Engineer: The target is an OmpR/PhoB-type domain-containing protein from Klebsiella: MLEEESVCHSEPTLYTIEGNIHFCPNENTLRNVIDGRTVTLLSTASECFKILIENQGRVISRDEMKELVWGKRGVIVSSNTFYQNMLNLRRGLKKVGAGKRLISTHYGKGVTIDNGLDITPIVTSVSNCSNL

The starting nanobody, numbered sequentially along its chain, is: QVQLQESGGGLVQAGGSLRLSCAASGSTSGIQIMGWYRQAPGKEREFVAAITSDGRIFYRDSVKGRFTISRDNAKNTVYLQMNSLKPEDTAVYYCAAFLIIGRKLYEYWGQGTQVTVSS

Predicted starting complex, target first:
């Protein structure tokens, strides 16, 4: 059956960000589609980014993020681990030419992605669910 | 399917100008980015200029101030005005379109148009 694609497409395999940045969570990559620059993120920084994208506009606390990414695996991490993952993510975004203010810090409250950013989830065909 | 048709290439003396056009036809409603890329013999294809569907414009540093990308939305056509041309601008210029249709990505390329800048 050629219709297996509908099952595979239930979850996004890629997000486009402002049209020109591609984030692939399964590959932990950021790519600027215009000039081809590519960065690989820490897998946990990639998970943090996916959570921020899927909760665009909502402030996600440090403790909530630690639970969602590490706590679900039974791993307790320090706040320094959270901040190092945010640093990895911000540096990756900068390297591919993303704008300065994708991720905003609200000191004492957490981090967020601005509601005004154009973020579009992409679903690939079955043969290519993890690769774009 | 999207088809891209470039035009406007040719031979010009250094310091001269050319205007490239790229007309997109077919299923164009999902176009997110249109842009120009170039490839000189023996070199990798390189980015020149691009415009997004929301109007953001990007240039390769070496062409800033000399080249201008523009778009006619009614015609689904982008233009590259190339002024103050230099011999190092000699290349085949390709139009590219990057699309989202039905939450899938598509990438289409034109056939290319030759630009030759004589010294």
């Amino acid at each position: 059956m050629l219709e297996e694609e509908s099952v595979c497409h239930s979850e996004p395999t890629l997000y486009t960000i402002e049209g020109n940045i591609h984030f692939c969570p399964n590959e932990n990559t950021l790519r600027n589609v215009i000039d081809g620059r590519t960065v690989t993120l820490l897998s946990t920084a990639s998970e943090c980014f996916k959570i921020l994208i899927e909760n665009q506009g909502r402030v996600i606390s440090r403790d909530e993020m630690k639970e969602l990414v590490w706590g679900k695996r039974g791993v307790i991490v320090s706040s320094n681990t959270f901040y190092q993952n945010m640093l990895n993510l911000r540096r990756g975004l900068k390297k591919v030419g993303a704008g300065k203010r994708l991720i905003s810090t609200h000191y004492g409250k957490g981090v967020t992605i601005d509601n005004g950013l154009d973020i579009t989830p992409i679903v690939t065909s079955v043969s290519n669910c993890s690769n774009l | 399917q999207v088809q891209l048709q470039e035009s406007g290439g040719g031979l010009v003396q250094a310091g001269g100008s050319l205007r490239l056009s790229c007309a997109a036809s077919g299923s164009t409603s999902g176009i997110q980015i249109m842009g120009w890329y170039r490839q000189a013999p023996g070199k990798e294809r390189e980015f020149v200029a691009a415009i997004t569907s929301d109007g953001r414009i990007f240039y390769r540093d070496s062409v800033k101030g000399r080249f201008t990308i523009s778009r006619d939305n009614a015609k689904n056509t982008v233009y590259l005005q190339m002024n103050s041309l230099k011999p190092e601008d000699t290349a085949v210029y390709y139009c590219a379109a990057f699309l989202i249709i039905g939450r899938k990505l598509y990438e289409y390329w034109g056939q290319g148009t030759q630009v030759t800048v004589s010294s």

Analyst: Every structure and binding effect we discuss is a computational prediction, not a measurement.

Engineer: What does D54R in the binder's CDR2 do?

Analyst: It underperforms the starting design, our reference, by a wide margin in silico. Asp54 sits near the target's Glu18, a like charge, so arginine might seem a natural fit. Yet the variant has no reliable predicted pose, and the contacts don't explain why.

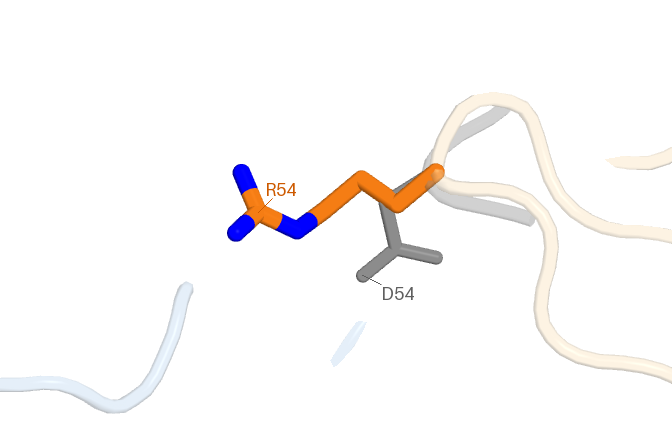
D54R laid onto the reference pose, with the old side chain gray and the new one orange; target residues, blue in other close-ups, are too distant to be drawn. Here and below, any dashes link polar atoms that lie close in one sampled model; the text goes by what most predictions agree on, which may be fewer bonds.

Engineer: And D54Y at the same position?

Analyst: That is computed to be strongly unfavorable. Tyrosine also removes the negative charge beside target Glu18, but the model cannot place this binder with confidence. Relieving that repulsion is apparently not enough in this background.

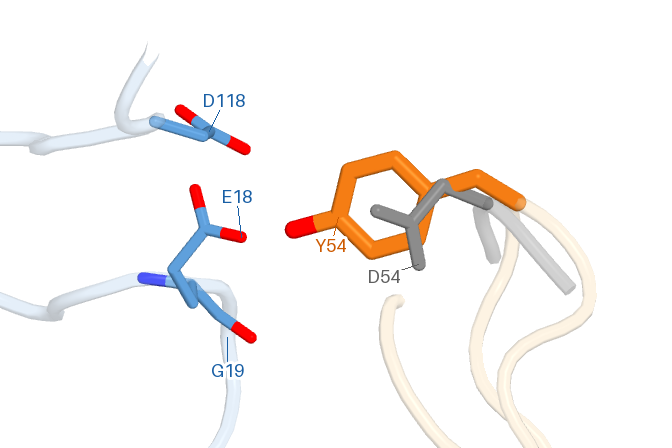
D54Y laid onto the reference pose, with target Glu18, Gly19 and Asp118.

Engineer: How does R103L in CDR3 fare?

Analyst: It is far less likely to bind, by the model. Arg103 rests against target Pro121 and hydrogen-bonds to its backbone, while its own backbone pairs with that of target Val123. The leucine variant has no dependable pose, so which loss matters is unclear.

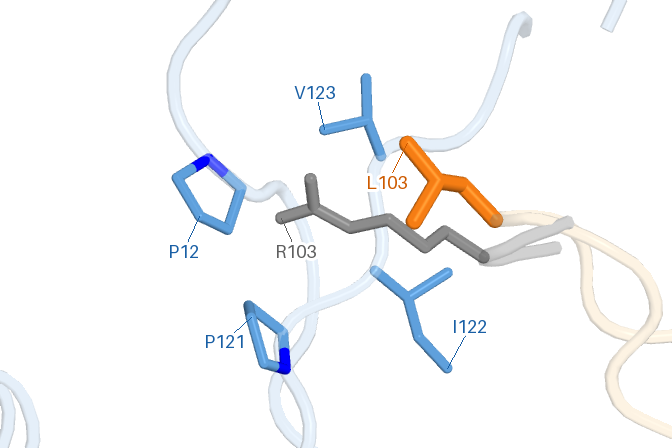
R103L, with target Pro12, Pro121, Ile122 and Val123.

Engineer: What about I100L, also in CDR3?

Analyst: In silico, it underperforms badly. Ile100 lies against Thr16 and Ile122, both in target strands, and with leucine the binding pose becomes uncertain. The two side chains are equal in size and both hydrophobic, which suggests that isoleucine's branching close to the backbone matters here.

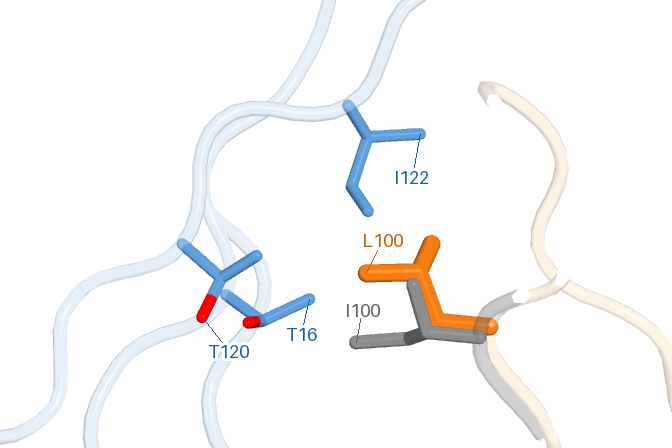
I100L laid onto the reference pose, with target Thr16, Thr120 and Ile122.

Engineer: What happens with Q32K in CDR1?

Analyst: It outperforms the reference in silico and takes its place. Gln32 has no consistent partner, whereas Lys32 forms a salt bridge with Asp118 in a target loop. That charge pair seems to outweigh the losses elsewhere: binder Tyr37 no longer packs against target Ile34, and binder Arg103 gives up its hydrogen bond to target Pro121.

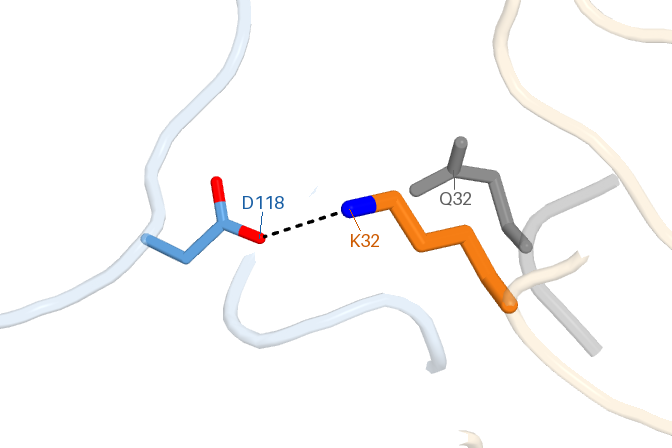
Q32K, with target Asp118.

Engineer: With Lys32 in place, what do R56S in CDR2 and R103M do together?

Analyst: The pair is computed to be unfavorable. Arg56 hydrogen-bonds to the target's Asn20 and the backbone of its Glu18, while the short serine holds no lasting contact. Met103 keeps the contact with target Pro121 and the backbone pairing with target Val123, and adds packing against that valine. Losing the Arg56 bonds is a plausible cause, but neither mutation is isolated.

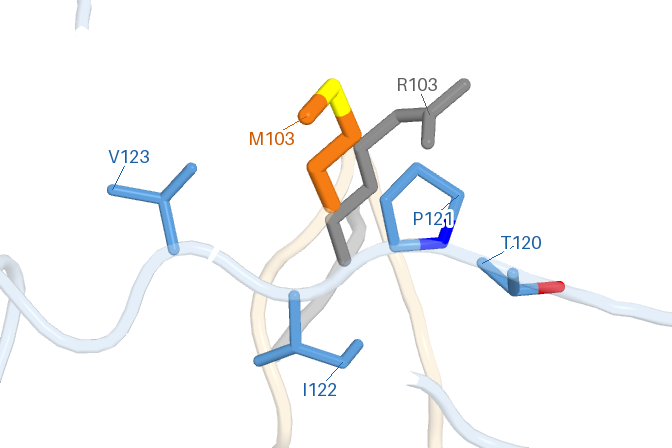
R103M, with target Thr120, Pro121, Ile122 and Val123.

Engineer: What about D54Y combined with K104R in CDR3?

Analyst: This variant is more likely to bind, by the model, and both mutations join the reference. Where Asp54 faces a like charge, Tyr54 lies against target Glu18 and Asp118 and hydrogen-bonds to the latter. Arg104, like the lysine before it, only grazes the target around Ile122 and Val123. Binder Thr52 now meets target Asn20, and binder Arg56 trades its earlier hydrogen bonds for one to the backbone of target Gly97.

D54Y alone is strongly unfavorable in the starting design, so its predicted effect appears to depend on context. Lys32, Arg104 or both could make the difference.

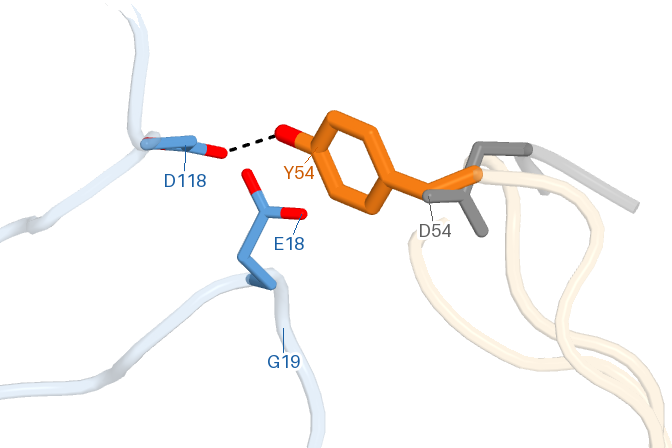
D54Y, with target Glu18, Gly19 and Asp118.

Engineer: How does A50V in CDR2 compare?

Analyst: It underperforms severely in silico. Alanine and valine both touch Ile34 in a target loop, but with valine, binder Lys32, Thr52 and Arg56 lose their contacts with target Gly19, Asn20 and Gly97, respectively. The extra bulk probably nudges the surfaces apart.

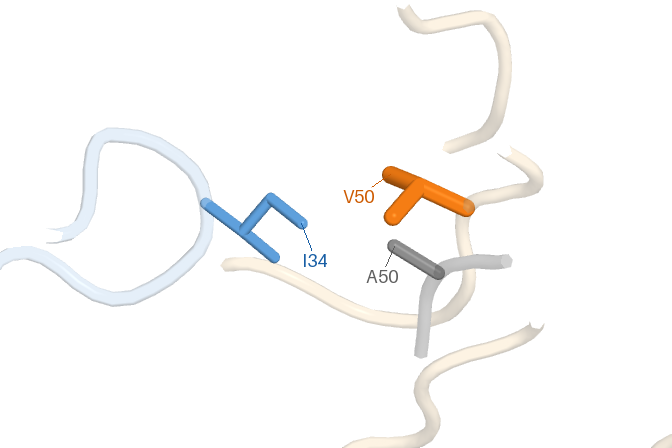
A50V, with target Ile34.

Engineer: And I33F in CDR1?

Analyst: That is computed to be favorable and is carried into the reference. Ile33 contacts target Gly19, Asn20 and Ile34, while the phenylalanine covers target Asn20, Val33 and Ile34. Binder Phe58, Phe98 and Ile100 also gain packing against target Gly97, Val33 and Ile122, respectively. The broad ring seems to suit this hydrophobic loop and help its neighbors settle.

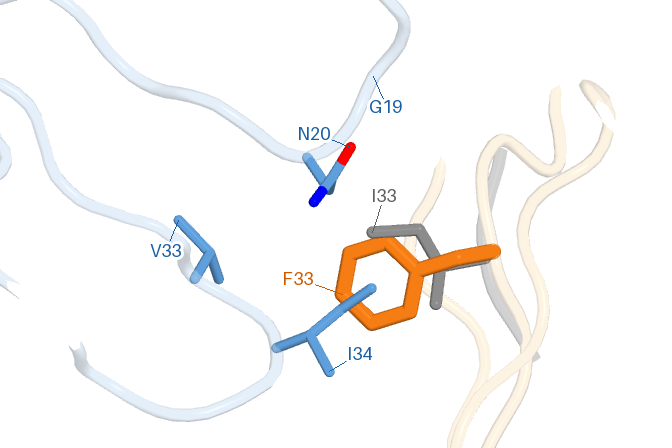
I33F, with target Gly19, Asn20, Val33 and Ile34.

Engineer: Back in CDR2, what does Y54R do?

Analyst: It is about as likely to bind, by the model, so the reference keeps Tyr54. Arginine replaces the tyrosine's packing and hydrogen bond with a salt bridge to target Glu18 and a hydrogen bond to the backbone of target Gly116, while binder Phe58 loses touch with target Gly97. This looks like an even trade. Arginine here fares very poorly in the starting design, which again points to context.

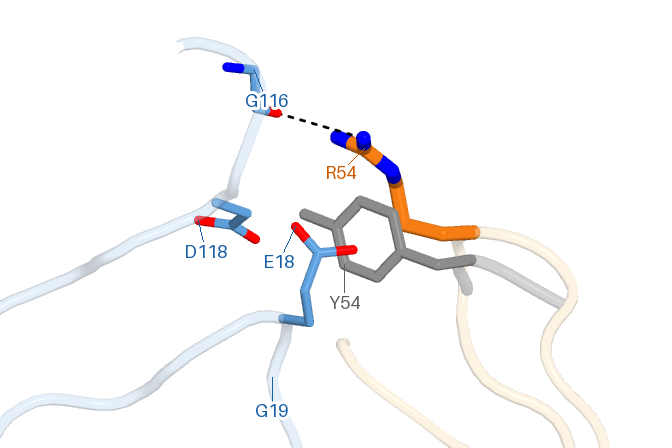
Y54R, with target Glu18, Gly19, Gly116 and Asp118.

Engineer: What about F58Q in CDR2 with L105N in CDR3?

Analyst: Together they are computed to be highly unfavorable. Phe58 lies against target Ile34 and Gly97; glutamine keeps the former and hydrogen-bonds to target Asn20, Asn32 and Asp35. Leu105 sits against target His22 and Ile122, which asparagine hardly reaches. The new polar bonds, and an added contact between binder Arg103 and target Val123, apparently cannot repay the lost hydrophobic packing.

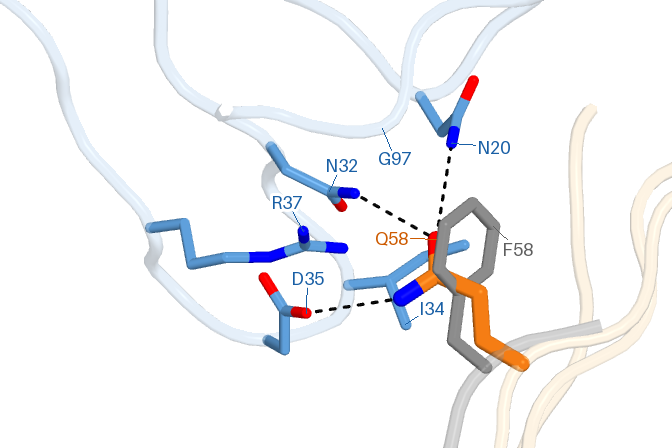
F58Q, with target Asn20, Asn32, Ile34, Asp35, Arg37 and Gly97.

Engineer: And L105N alone?

Analyst: It underperforms in silico, though by less than the pair. Asn105 still touches target Ile122 but loses target His22, so this strand surface seems to prefer leucine's nonpolar bulk. The comparison suggests that F58Q adds a cost of its own.

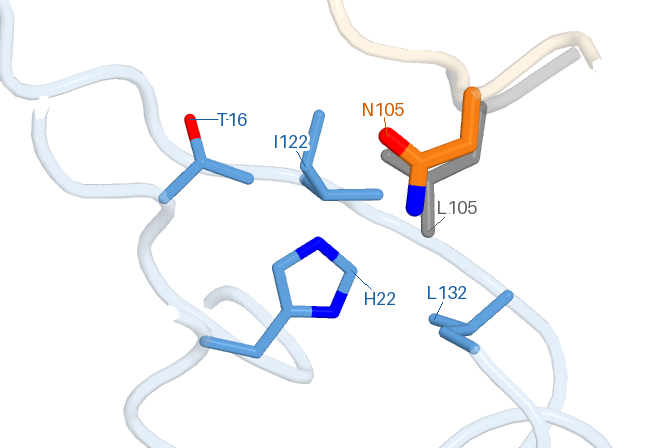
L105N, with target Thr16, His22, Ile122 and Leu132.

Engineer: How does F58T fare alongside F98W in CDR3?

Analyst: By the model, binding is much less likely. Thr58 retains target Ile34 but not Gly97, and Trp98 touches target Val33 just as Phe98 does. Binder Arg56 leaves target Gly97 for a salt bridge with target Glu18 and a hydrogen bond to target Asn20. Losing the ring at position 58 may be responsible, but the larger tryptophan could contribute too.

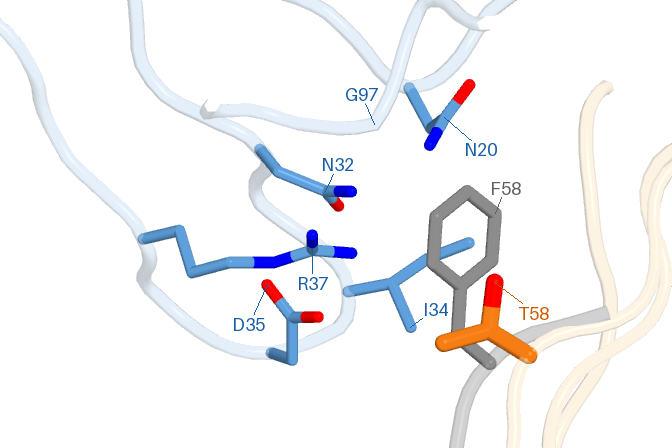
F58T, with target Asn20, Asn32, Ile34, Asp35, Arg37 and Gly97.

Engineer: What does F58S do by itself?

Analyst: It greatly underperforms the reference in silico. Serine only brushes target Ile34 and loses target Gly97, and binder Phe98 comes away from target Val33. As a single mutation, it gives more direct evidence that the Phe58 ring supports this patch.

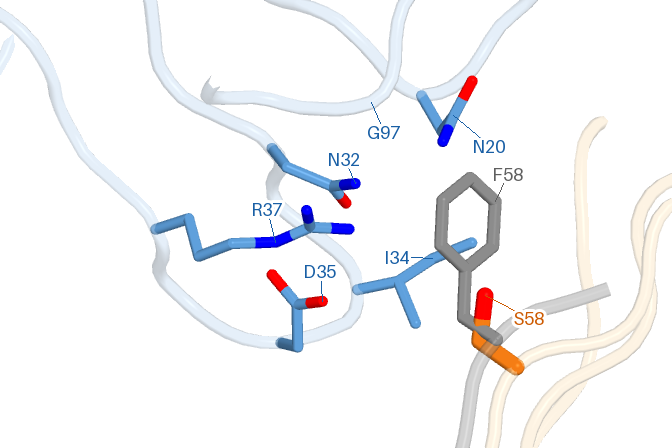
F58S, with target Asn20, Asn32, Ile34, Asp35, Arg37 and Gly97.

Engineer: What about F33L with F58Y?

Analyst: The combination is computed to be very unfavorable. Leu33 keeps target Asn20 and Ile34 but loses target Val33. Tyr58 still touches target Ile34, gains packing and a hydrogen bond with target Asn20, and hydrogen-bonds to the backbone of target Gly97. Those contacts look reasonable, so the leucine is a suspect, but this variant cannot separate the two.

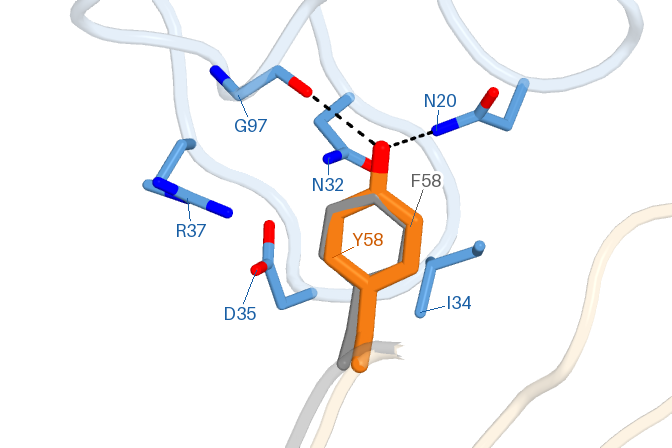
F58Y, with target Asn20, Asn32, Ile34, Asp35, Arg37 and Gly97.

Engineer: How does R103G compare?

Analyst: It performs about level in silico, and Arg103 stays. Glycine gives up the packing against target Pro121 and the backbone pairing with target Val123, merely skimming that stretch. Those contacts thus seem dispensable in this reference, and they leave the large penalty for R103L in the starting design unexplained.

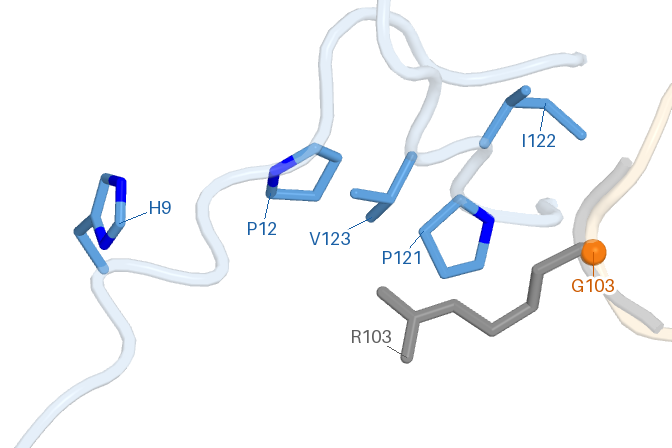
R103G, with target His9, Pro12, Pro121, Ile122 and Val123.

Engineer: And F33L on its own?

Analyst: The model makes it far less likely to bind. Phe33 spans target Asn20, Val33 and Ile34, and with leucine no trustworthy pose emerges. Since isoleucine also trails phenylalanine, the flat ring probably offers more than hydrophobicity alone. F33L could account for the result of its pairing with F58Y, leaving the tyrosine's own effect unknown.

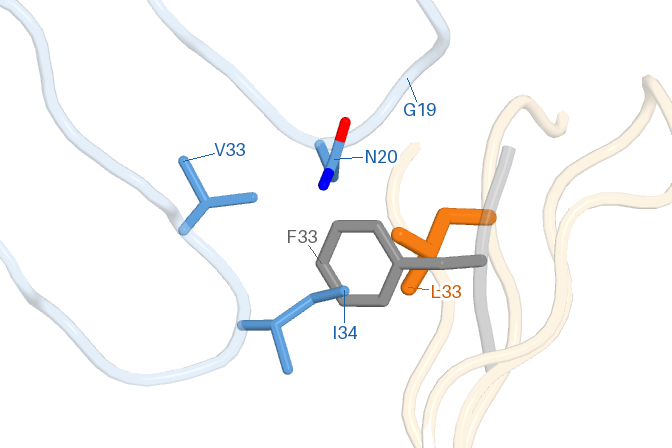
F33L, with target Gly19, Asn20, Val33 and Ile34.

Engineer: What do K32D and L105M do together?

Analyst: They underperform heavily in silico. In the reference, Lys32 touches target Gly19 and pairs with target Asp118, while Leu105 covers target His22 and Ile122. The variant cannot be placed reliably. Aspartate would plausibly turn the salt bridge into a repulsion, though methionine's share is unresolved.

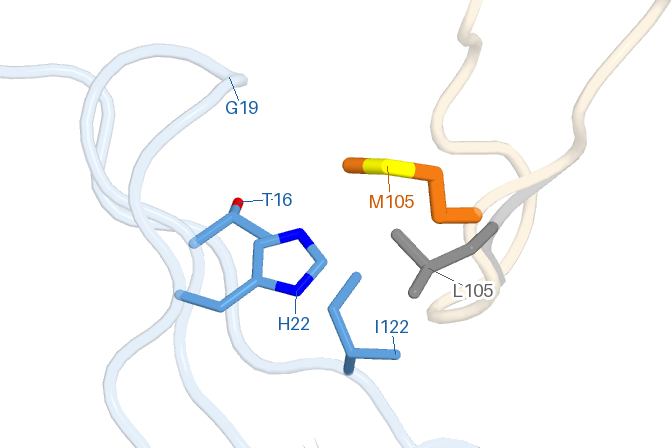
L105M laid onto the reference pose, with target Thr16, Gly19, His22 and Ile122.

Engineer: Which variant ranks highest overall?

Analyst: The one carrying Q32K, I33F, D54Y and K104R. It far outperforms the starting design in silico, and its interface is predicted with confidence. Its sequence is: QVQLQESGGGLVQAGGSLRLSCAASGSTSGIKFMGWYRQAPGKEREFVAAITSYGRIFYRDSVKGRFTISRDNAKNTVYLQMNSLKPEDTAVYYCAAFLIIGRRLYEYWGQGTQVTVSS

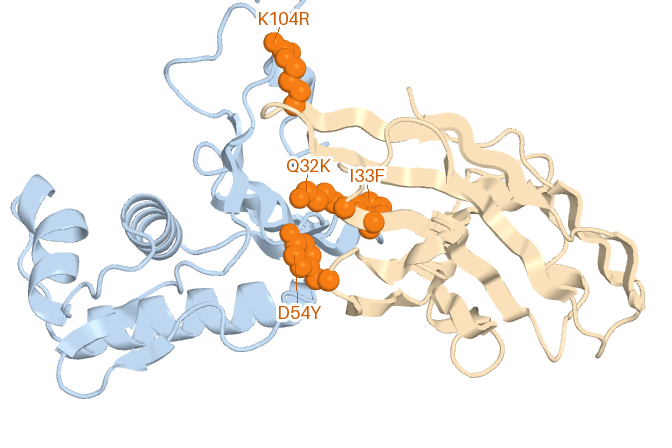
The whole final complex, with the target pale blue, the binder pale orange and the side chains that differ from the start as orange spheres.

Engineer: So what does this target want from a binder?

Analyst: The predictions favor aromatic packing around the target's Val33 and Ile34 loop, supplied by binder Phe33, Phe58, Phe98 and framework Phe47. A small alanine at binder position 50 fits among them, and framework Tyr37 hydrogen-bonds to the loop's backbone. On the target's strand surface of Thr16, His22 and Ile122, they favor the binder's hydrophobic Ile100 and Leu105.

Near the target's acidic Glu18 and Asp118, they favor lysine at binder position 32 and either tyrosine or arginine at 54, though neither works at 54 as a lone change to the starting design. Binder Arg56 seems worth keeping for its hydrogen bonding, while position 103 tolerates glycine in the final background.

The predictions argue against valine at binder position 50, leucine at 33 or 100, small or polar replacements for Phe58 and Leu105, and probably a negative charge at 32. In these variants, added hydrogen bonds do not make up for lost hydrophobic packing.